User: How does a small helical binder hold on to a site that mixes nonpolar helix side chains with polar loops and exposed backbone? The target is a beta-lactamase hydrolase-like protein, annotated as containing a phosphatase-like domain.

Target sequence: MDIRQLTPDFAVSPQIDPTDVPQIAAAGFKTVVCNRPDEEVPVELGFETMKIAVEAAGLTFINLPATHQTLSLNMAQHQASLVDDAGGPVLAYCASGTRSSIIWSFGMAGRLPTDEIISATTKAGYQLGQMRPQLDAIAAQ

Starting minibinder: MSEEEKRLSAAIAEHIKELQASLKKGEPIDARVLLAAIKNFQALAKHKPSKIQEELKKALDEIFKQV

Co-folded model of the target and the binder:
């Protein structure tokens, strides 16, 4: 299990499986967000299987799959509002954590300084600094 | 095919080449290039279906499985 903390309340990771969920609960997470569409994984890692495991551990599961067709500022802002309402730490996952980190970054643009967003993703092991123009453009809206 | 469709298709193809090269080398992808490819494909996808559109979608799908 490879948790990549971005803030005290939000982390990302590569793909997880149902056997990771007890450790995720023990780490204090209250909500798990799946950013990976079922088409990318075998059925044993599909969102329905993951939902069952997450809810069995007493956590909330949210399925928000991101593809190159659905990834958008609106999706990122929608996820940010769900995170605001989660009432505890959130873990989001995809294949490598890169999509989940981009979605988080777009959702936080204008709410955190761009330098803080990029610093957080860099410390988590993602090289997303080239997003700066996009993050600045969102913040200026 | 309109001039905008030609422009978008060419730009997406260049983005895909760069992303594929990085993935093949095991190097970090350039997020600016990835985001540009996504944005340009979303714009292209508003046009009528075409063979080049399907080929670009397939290539982007394969890149996305890795990120």
């Amino acid at each position: 299990m490879d948790i990549r903390q971005l803030t005290p309340d939000f982390a990302v990771s590569p793909q997880i499986d149902p056997t990771d969920v007890p450790q995720i609960a023990a780490a204090g997470f209250k909500t798990v967000v799946c950013n990976r569409p079922d088409e990318e994984v075998p059925v044993e890692l599909g969102f329905e299987t993951m939902k069952i495991a997450v809810e069995a551990a007493g956590l909330t599961f949210i399925n928000l799959p991101a593809t190159h067709q659905t990834l958008s500022l609106n999706m990122a802002q929608h996820q940010a509002s769900l995170v605001d309402d989660a009432g505890g730490p959130v873990l989001a996952y995809c294949a490598s954590g890169t999509r989940s980190s981009i979605i988080w970054s777009f959702g936080m643009a204008g709410r955190l300084p761009t330098d803080e967003i990029i610093s957080a993703t860099t410390k988590a092991g993602y090289q997303l600094g080239q997003m700066r123009p996009q993050l600045d453009a969102i913040a200026a809206q | 095919m309109s001039e905008e469709e030609k422009r978008l298709s060419a730009a997406i193809a260049e983005h895909i080449k760069e992303l594929q090269a990085s993935l093949k080398k095991g190097e970090p992808i350039d997020a600016r290039v990835l985001l540009a490819a996504i944005k340009n494909f979303q714009a292209l996808a508003k046009h009528k279906p075409s063979k080049i559109q399907e080929e670009l979608k397939k290539a982007l799908d394969e890149i996305f499985k890795q990120v």

Advisor: It has to cover nonpolar surface while finding hydrogen-bond partners for the polar groups it buries. Structures and outcomes here are computed, not measured, with each substitution's effect inferred from how a model rates the interface. Each trial is compared with the reference, the best design so far.

User: What does F64Y do in the binder's third helix?

Advisor: It is predicted to be strongly deleterious. F64 rests against target T67, H68 and R99, and its backbone hydrogen-bonds to R99. Tyrosine adds only a hydroxyl, yet the variant cannot be placed reliably. The site may lack room or a partner for that group.

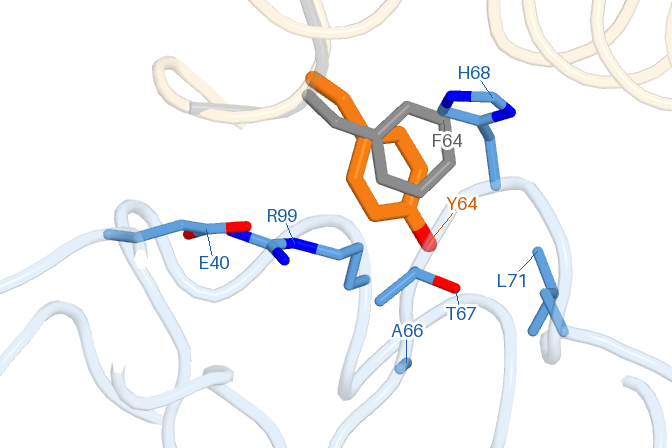
F64Y near target T67, H68 and R99, with the old side chain gray, the new one orange and target residues blue. The close-ups each come from a single predicted structure, whose polar contacts are dashed; the text follows the consensus of the predictions, so the two can differ.

User: And V67A, at the binder's C-terminus?

Advisor: It scores below the reference. Alanine keeps the backbone hydrogen bonds to target S96 and T98 and still touches T98, but presumably buries less surface. Binder L35 also loses contact with target Q134.

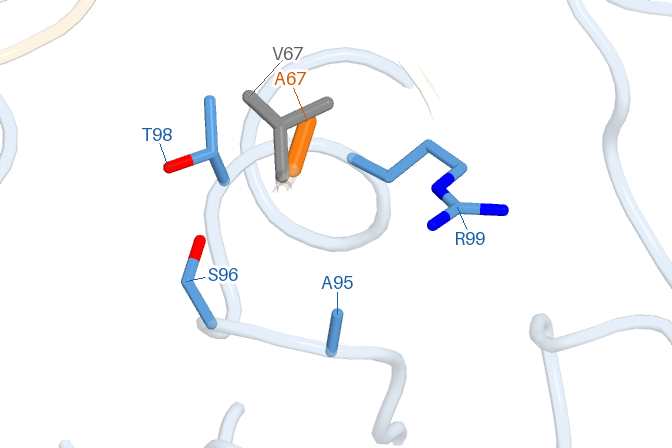
V67A beside target S96, T98 and R99.

User: What about F64T?

Advisor: This variant is predicted to bind more weakly. Threonine retains the contacts with target T67 and R99 but no longer reaches H68, suggesting that the ring's reach matters. Elsewhere, binder L35 leaves target Q134, and binder Q42 loses its hydrogen bond to target L71.

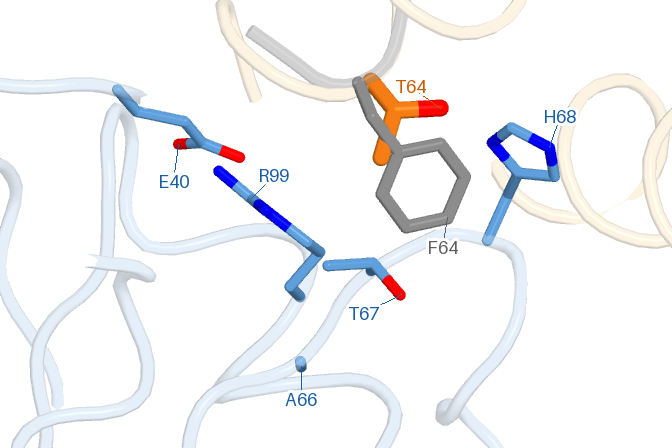
F64T with target T67, H68 and R99.

User: How does I29Q fare, in the loop before the binder's second helix?

Advisor: It is predicted to be neutral. Isoleucine only grazes target T98 and Q127, and glutamine grazes just Q127, so there is probably little packing to lose. Binder Q42 picks up a contact with target Q69.

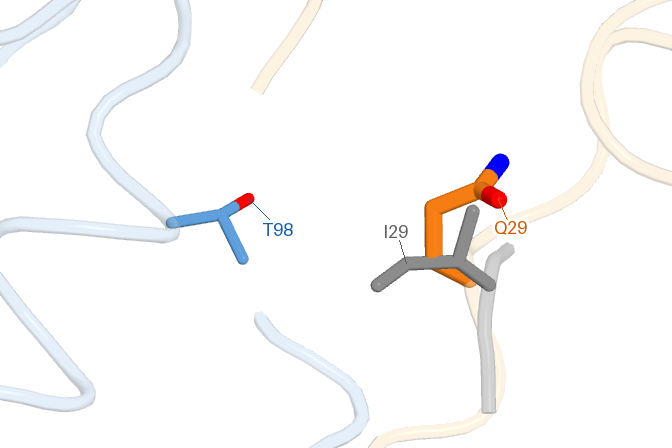
I29Q near target T98.

User: And L35I, within the second helix?

Advisor: It scores about level with the reference. Leucine meets target F106, M131 and Q134. Its isomer gives up Q134 but keeps the nonpolar partners, which appears to be enough.

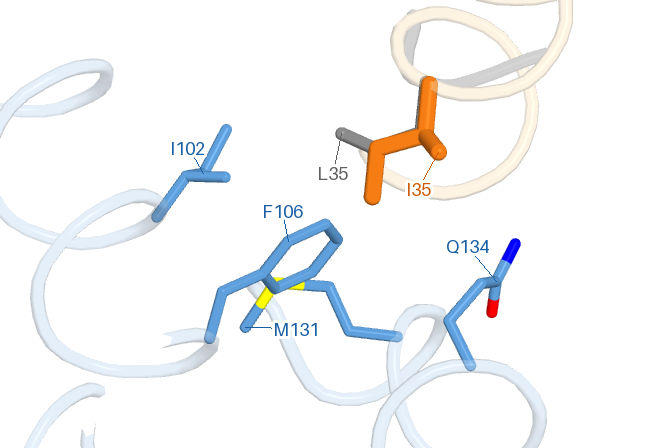
L35I facing target F106, M131 and Q134.

User: What happens with K65H in the third helix?

Advisor: The substitution is predicted to be harmless. Histidine still lies against target E40 and keeps the backbone hydrogen bond to R36, so lysine's charge seems dispensable. Other contacts shift. Binder I29 meets target T98, and binder A31 touches target I102 and hydrogen-bonds to Q127, while binder L35 and Q42 let go of target Q134 and L71, respectively.

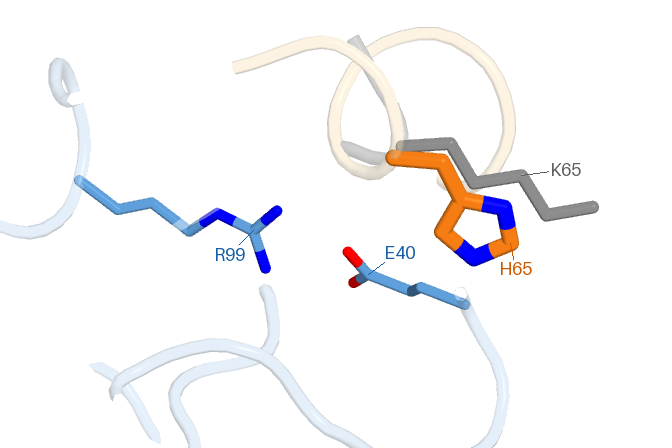
K65H alongside target E40 and R99.

User: What does an aromatic ring do in L35F?

Advisor: It is expected to hurt. Phenylalanine keeps target F106 and Q134 but loses M131, which both leucine and isoleucine touch. A flat, bulky ring may fit this patch poorly. New contacts from binder I29 to target T98 and binder A31 to target M131 do not compensate.

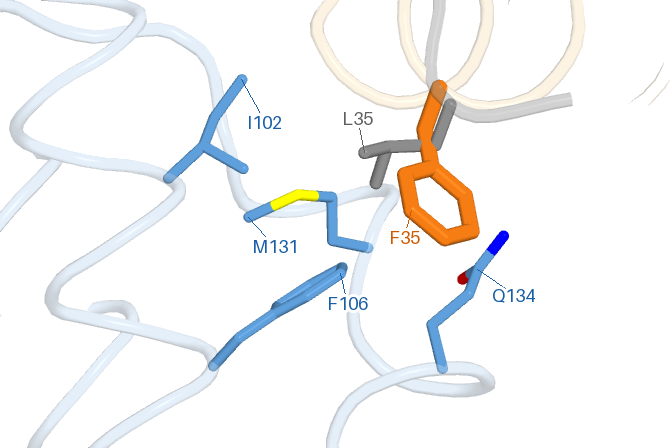
L35F among target I102, F106, M131 and Q134.

User: And L34K, next door in that helix?

Advisor: It scores far below the reference. Leucine only brushes target I102, and the lysine variant has no dependable placement, so contacts do not explain the drop. Perhaps L34 supports the binder's own fold, where a charge would be costly to bury.

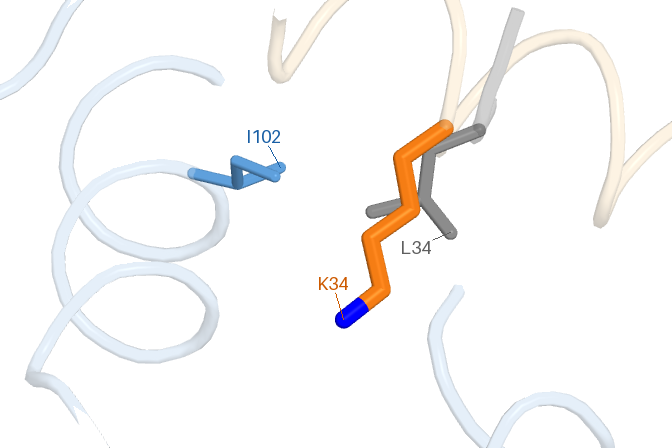
L34K laid onto the earlier design's pose, near target I102.

User: How about Q42F, further along the second helix?

Advisor: It is predicted to be harmful. Glutamine hydrogen-bonds to the backbone of target H68 and L71, which a phenyl ring cannot do, and that is the likely cost. The ring leans on target Q69 instead. Binder I29 and A31 gain contacts with target T98 and M131, respectively, and binder L35 loses target Q134.

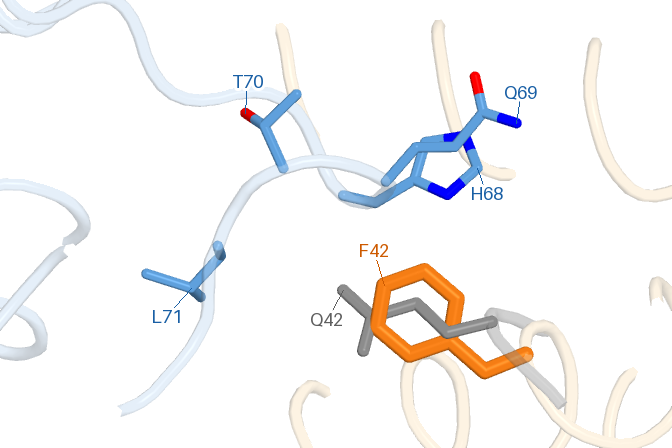
Q42F beside target H68, Q69 and L71.

User: What does a positive charge do in F64K?

Advisor: The variant is predicted to bind much more weakly. No trustworthy arrangement replaces the ring's packing against target T67, H68 and R99. Losing the flat surface while bringing a positive charge near R99 could account for that.

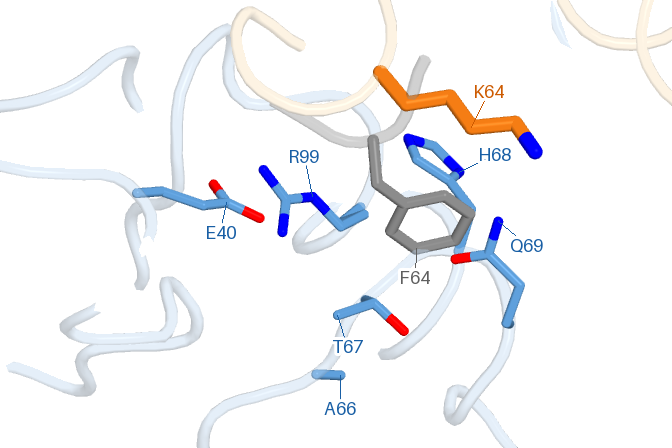
F64K near target E40, H68 and R99.

User: And F64P?

Advisor: It is predicted to be severely harmful. The ring that covers target H68 is gone, and the binding geometry is uncertain. Proline also lacks the amide hydrogen that a helix uses, so it may distort the third helix.

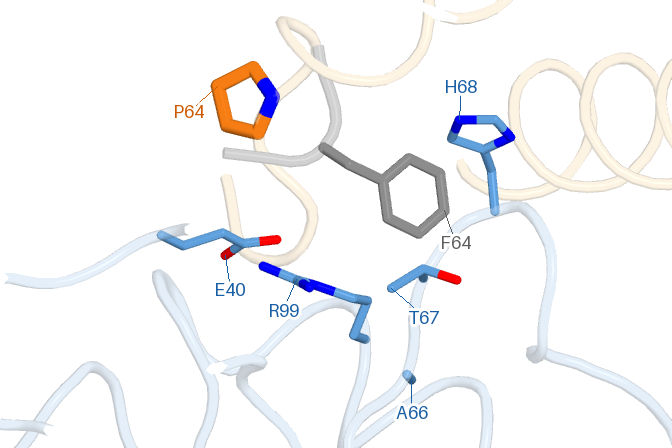
F64P laid onto the earlier design's pose, with target T67, H68 and R99.

User: What about D61P, in the same helix?

Advisor: This trial scores below the reference. Aspartate hydrogen-bonds to target H68, whereas the proline variant cannot be positioned with confidence. The cause could be the missing bond, a disturbed helix or both.

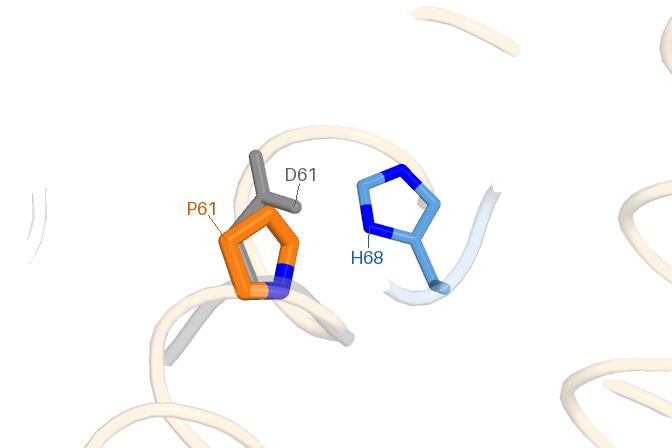
D61P next to target H68.

User: How does D30L fare, in the loop before the second helix?

Advisor: It is expected to make little difference. Leucine lies against target Q130 as aspartate does, and the backbone of binder A31 gains a hydrogen bond to that glutamine. The contact apparently needs no negative charge.

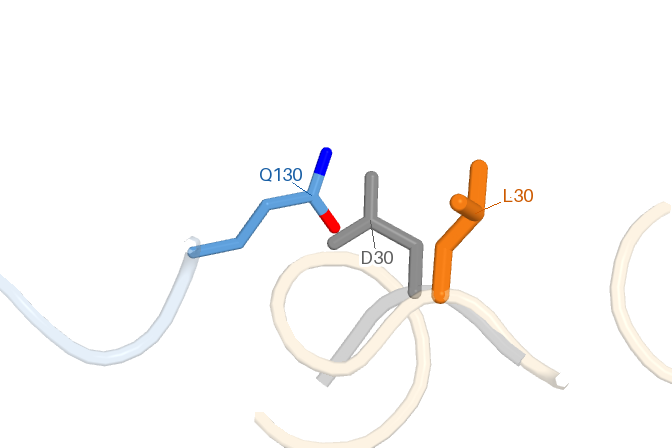
D30L beside target Q130.

User: What does a negative charge do in F64D?

Advisor: It is predicted to be deleterious. Aspartate removes the ring that meets target T67, H68 and R99, and its own contacts are uncertain. The drop is smaller than with lysine, possibly because a negative charge better suits R99.

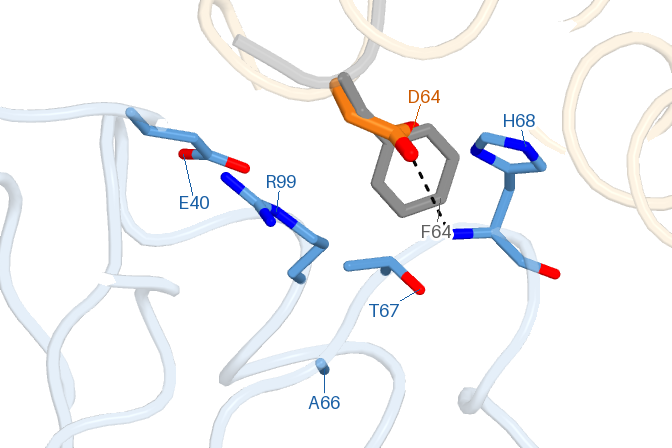
F64D with target E40, H68 and R99.

User: And V67I, at the C-terminus?

Advisor: It is predicted to be beneficial, and this variant becomes the reference. Isoleucine preserves the backbone hydrogen bonds to target S96 and T98 and extends the packing from T98 to R99. Alanine, valine and isoleucine rank in order of size, suggesting that added nonpolar surface pays here.

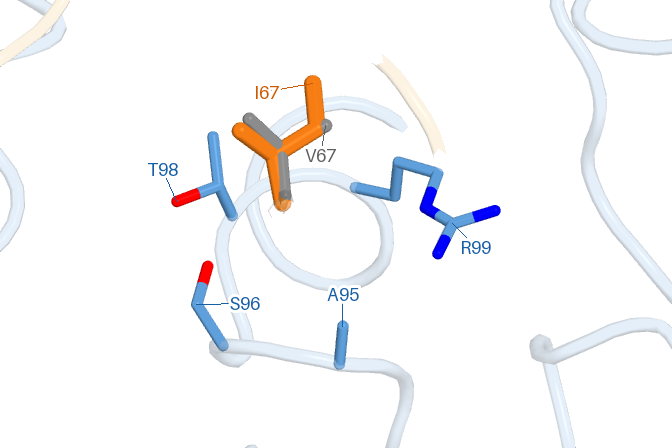
V67I beside target S96, T98 and R99.

User: What does D30N do in that reference?

Advisor: The variant is predicted to bind more tightly, so this substitution is kept too. Asparagine touches target Q130 just as aspartate does, leaving the gain unexplained by contacts. Since leucine makes little difference in the earlier background, a neutral amide may suit this spot in a way that simply removing the charge does not.

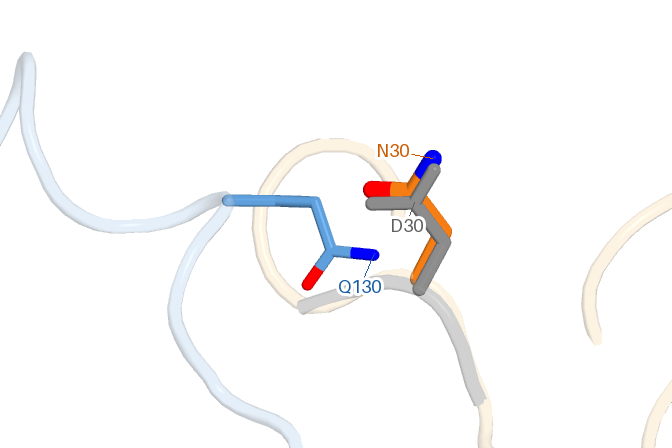
D30N next to target Q130.

User: Which design is best overall?

Advisor: The one carrying V67I and D30N, which scores far above the start and has a confidently predicted interface.

Its sequence: MSEEEKRLSAAIAEHIKELQASLKKGEPINARVLLAAIKNFQALAKHKPSKIQEELKKALDEIFKQI

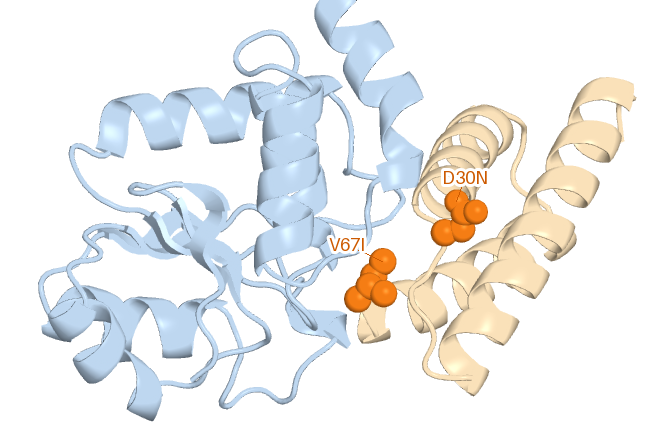
The final complex, with the target pale blue, the binder pale orange and the D30N and V67I side chains as orange spheres.

User: What does this target want from a binder?

Advisor: The predictions favor surrounding target H68 with nonpolar binder residues, namely I38, F41, L60 and F64, supported by hydrogen bonds from binder D61 and Q42. Phenylalanine outranks every replacement tried at 64. Binder position 35 suits leucine or isoleucine against target F106 and M131. At 67, isoleucine combines backbone bonds around target S96 and T98 with packing against T98 and R99, and at 30, asparagine is preferred beside target Q130.

Binder positions 29 and 65 tolerate the changes tried. The predictions disfavor phenylalanine at 35 or 42, lysine at 34, alanine at 67, and proline at 61 or 64.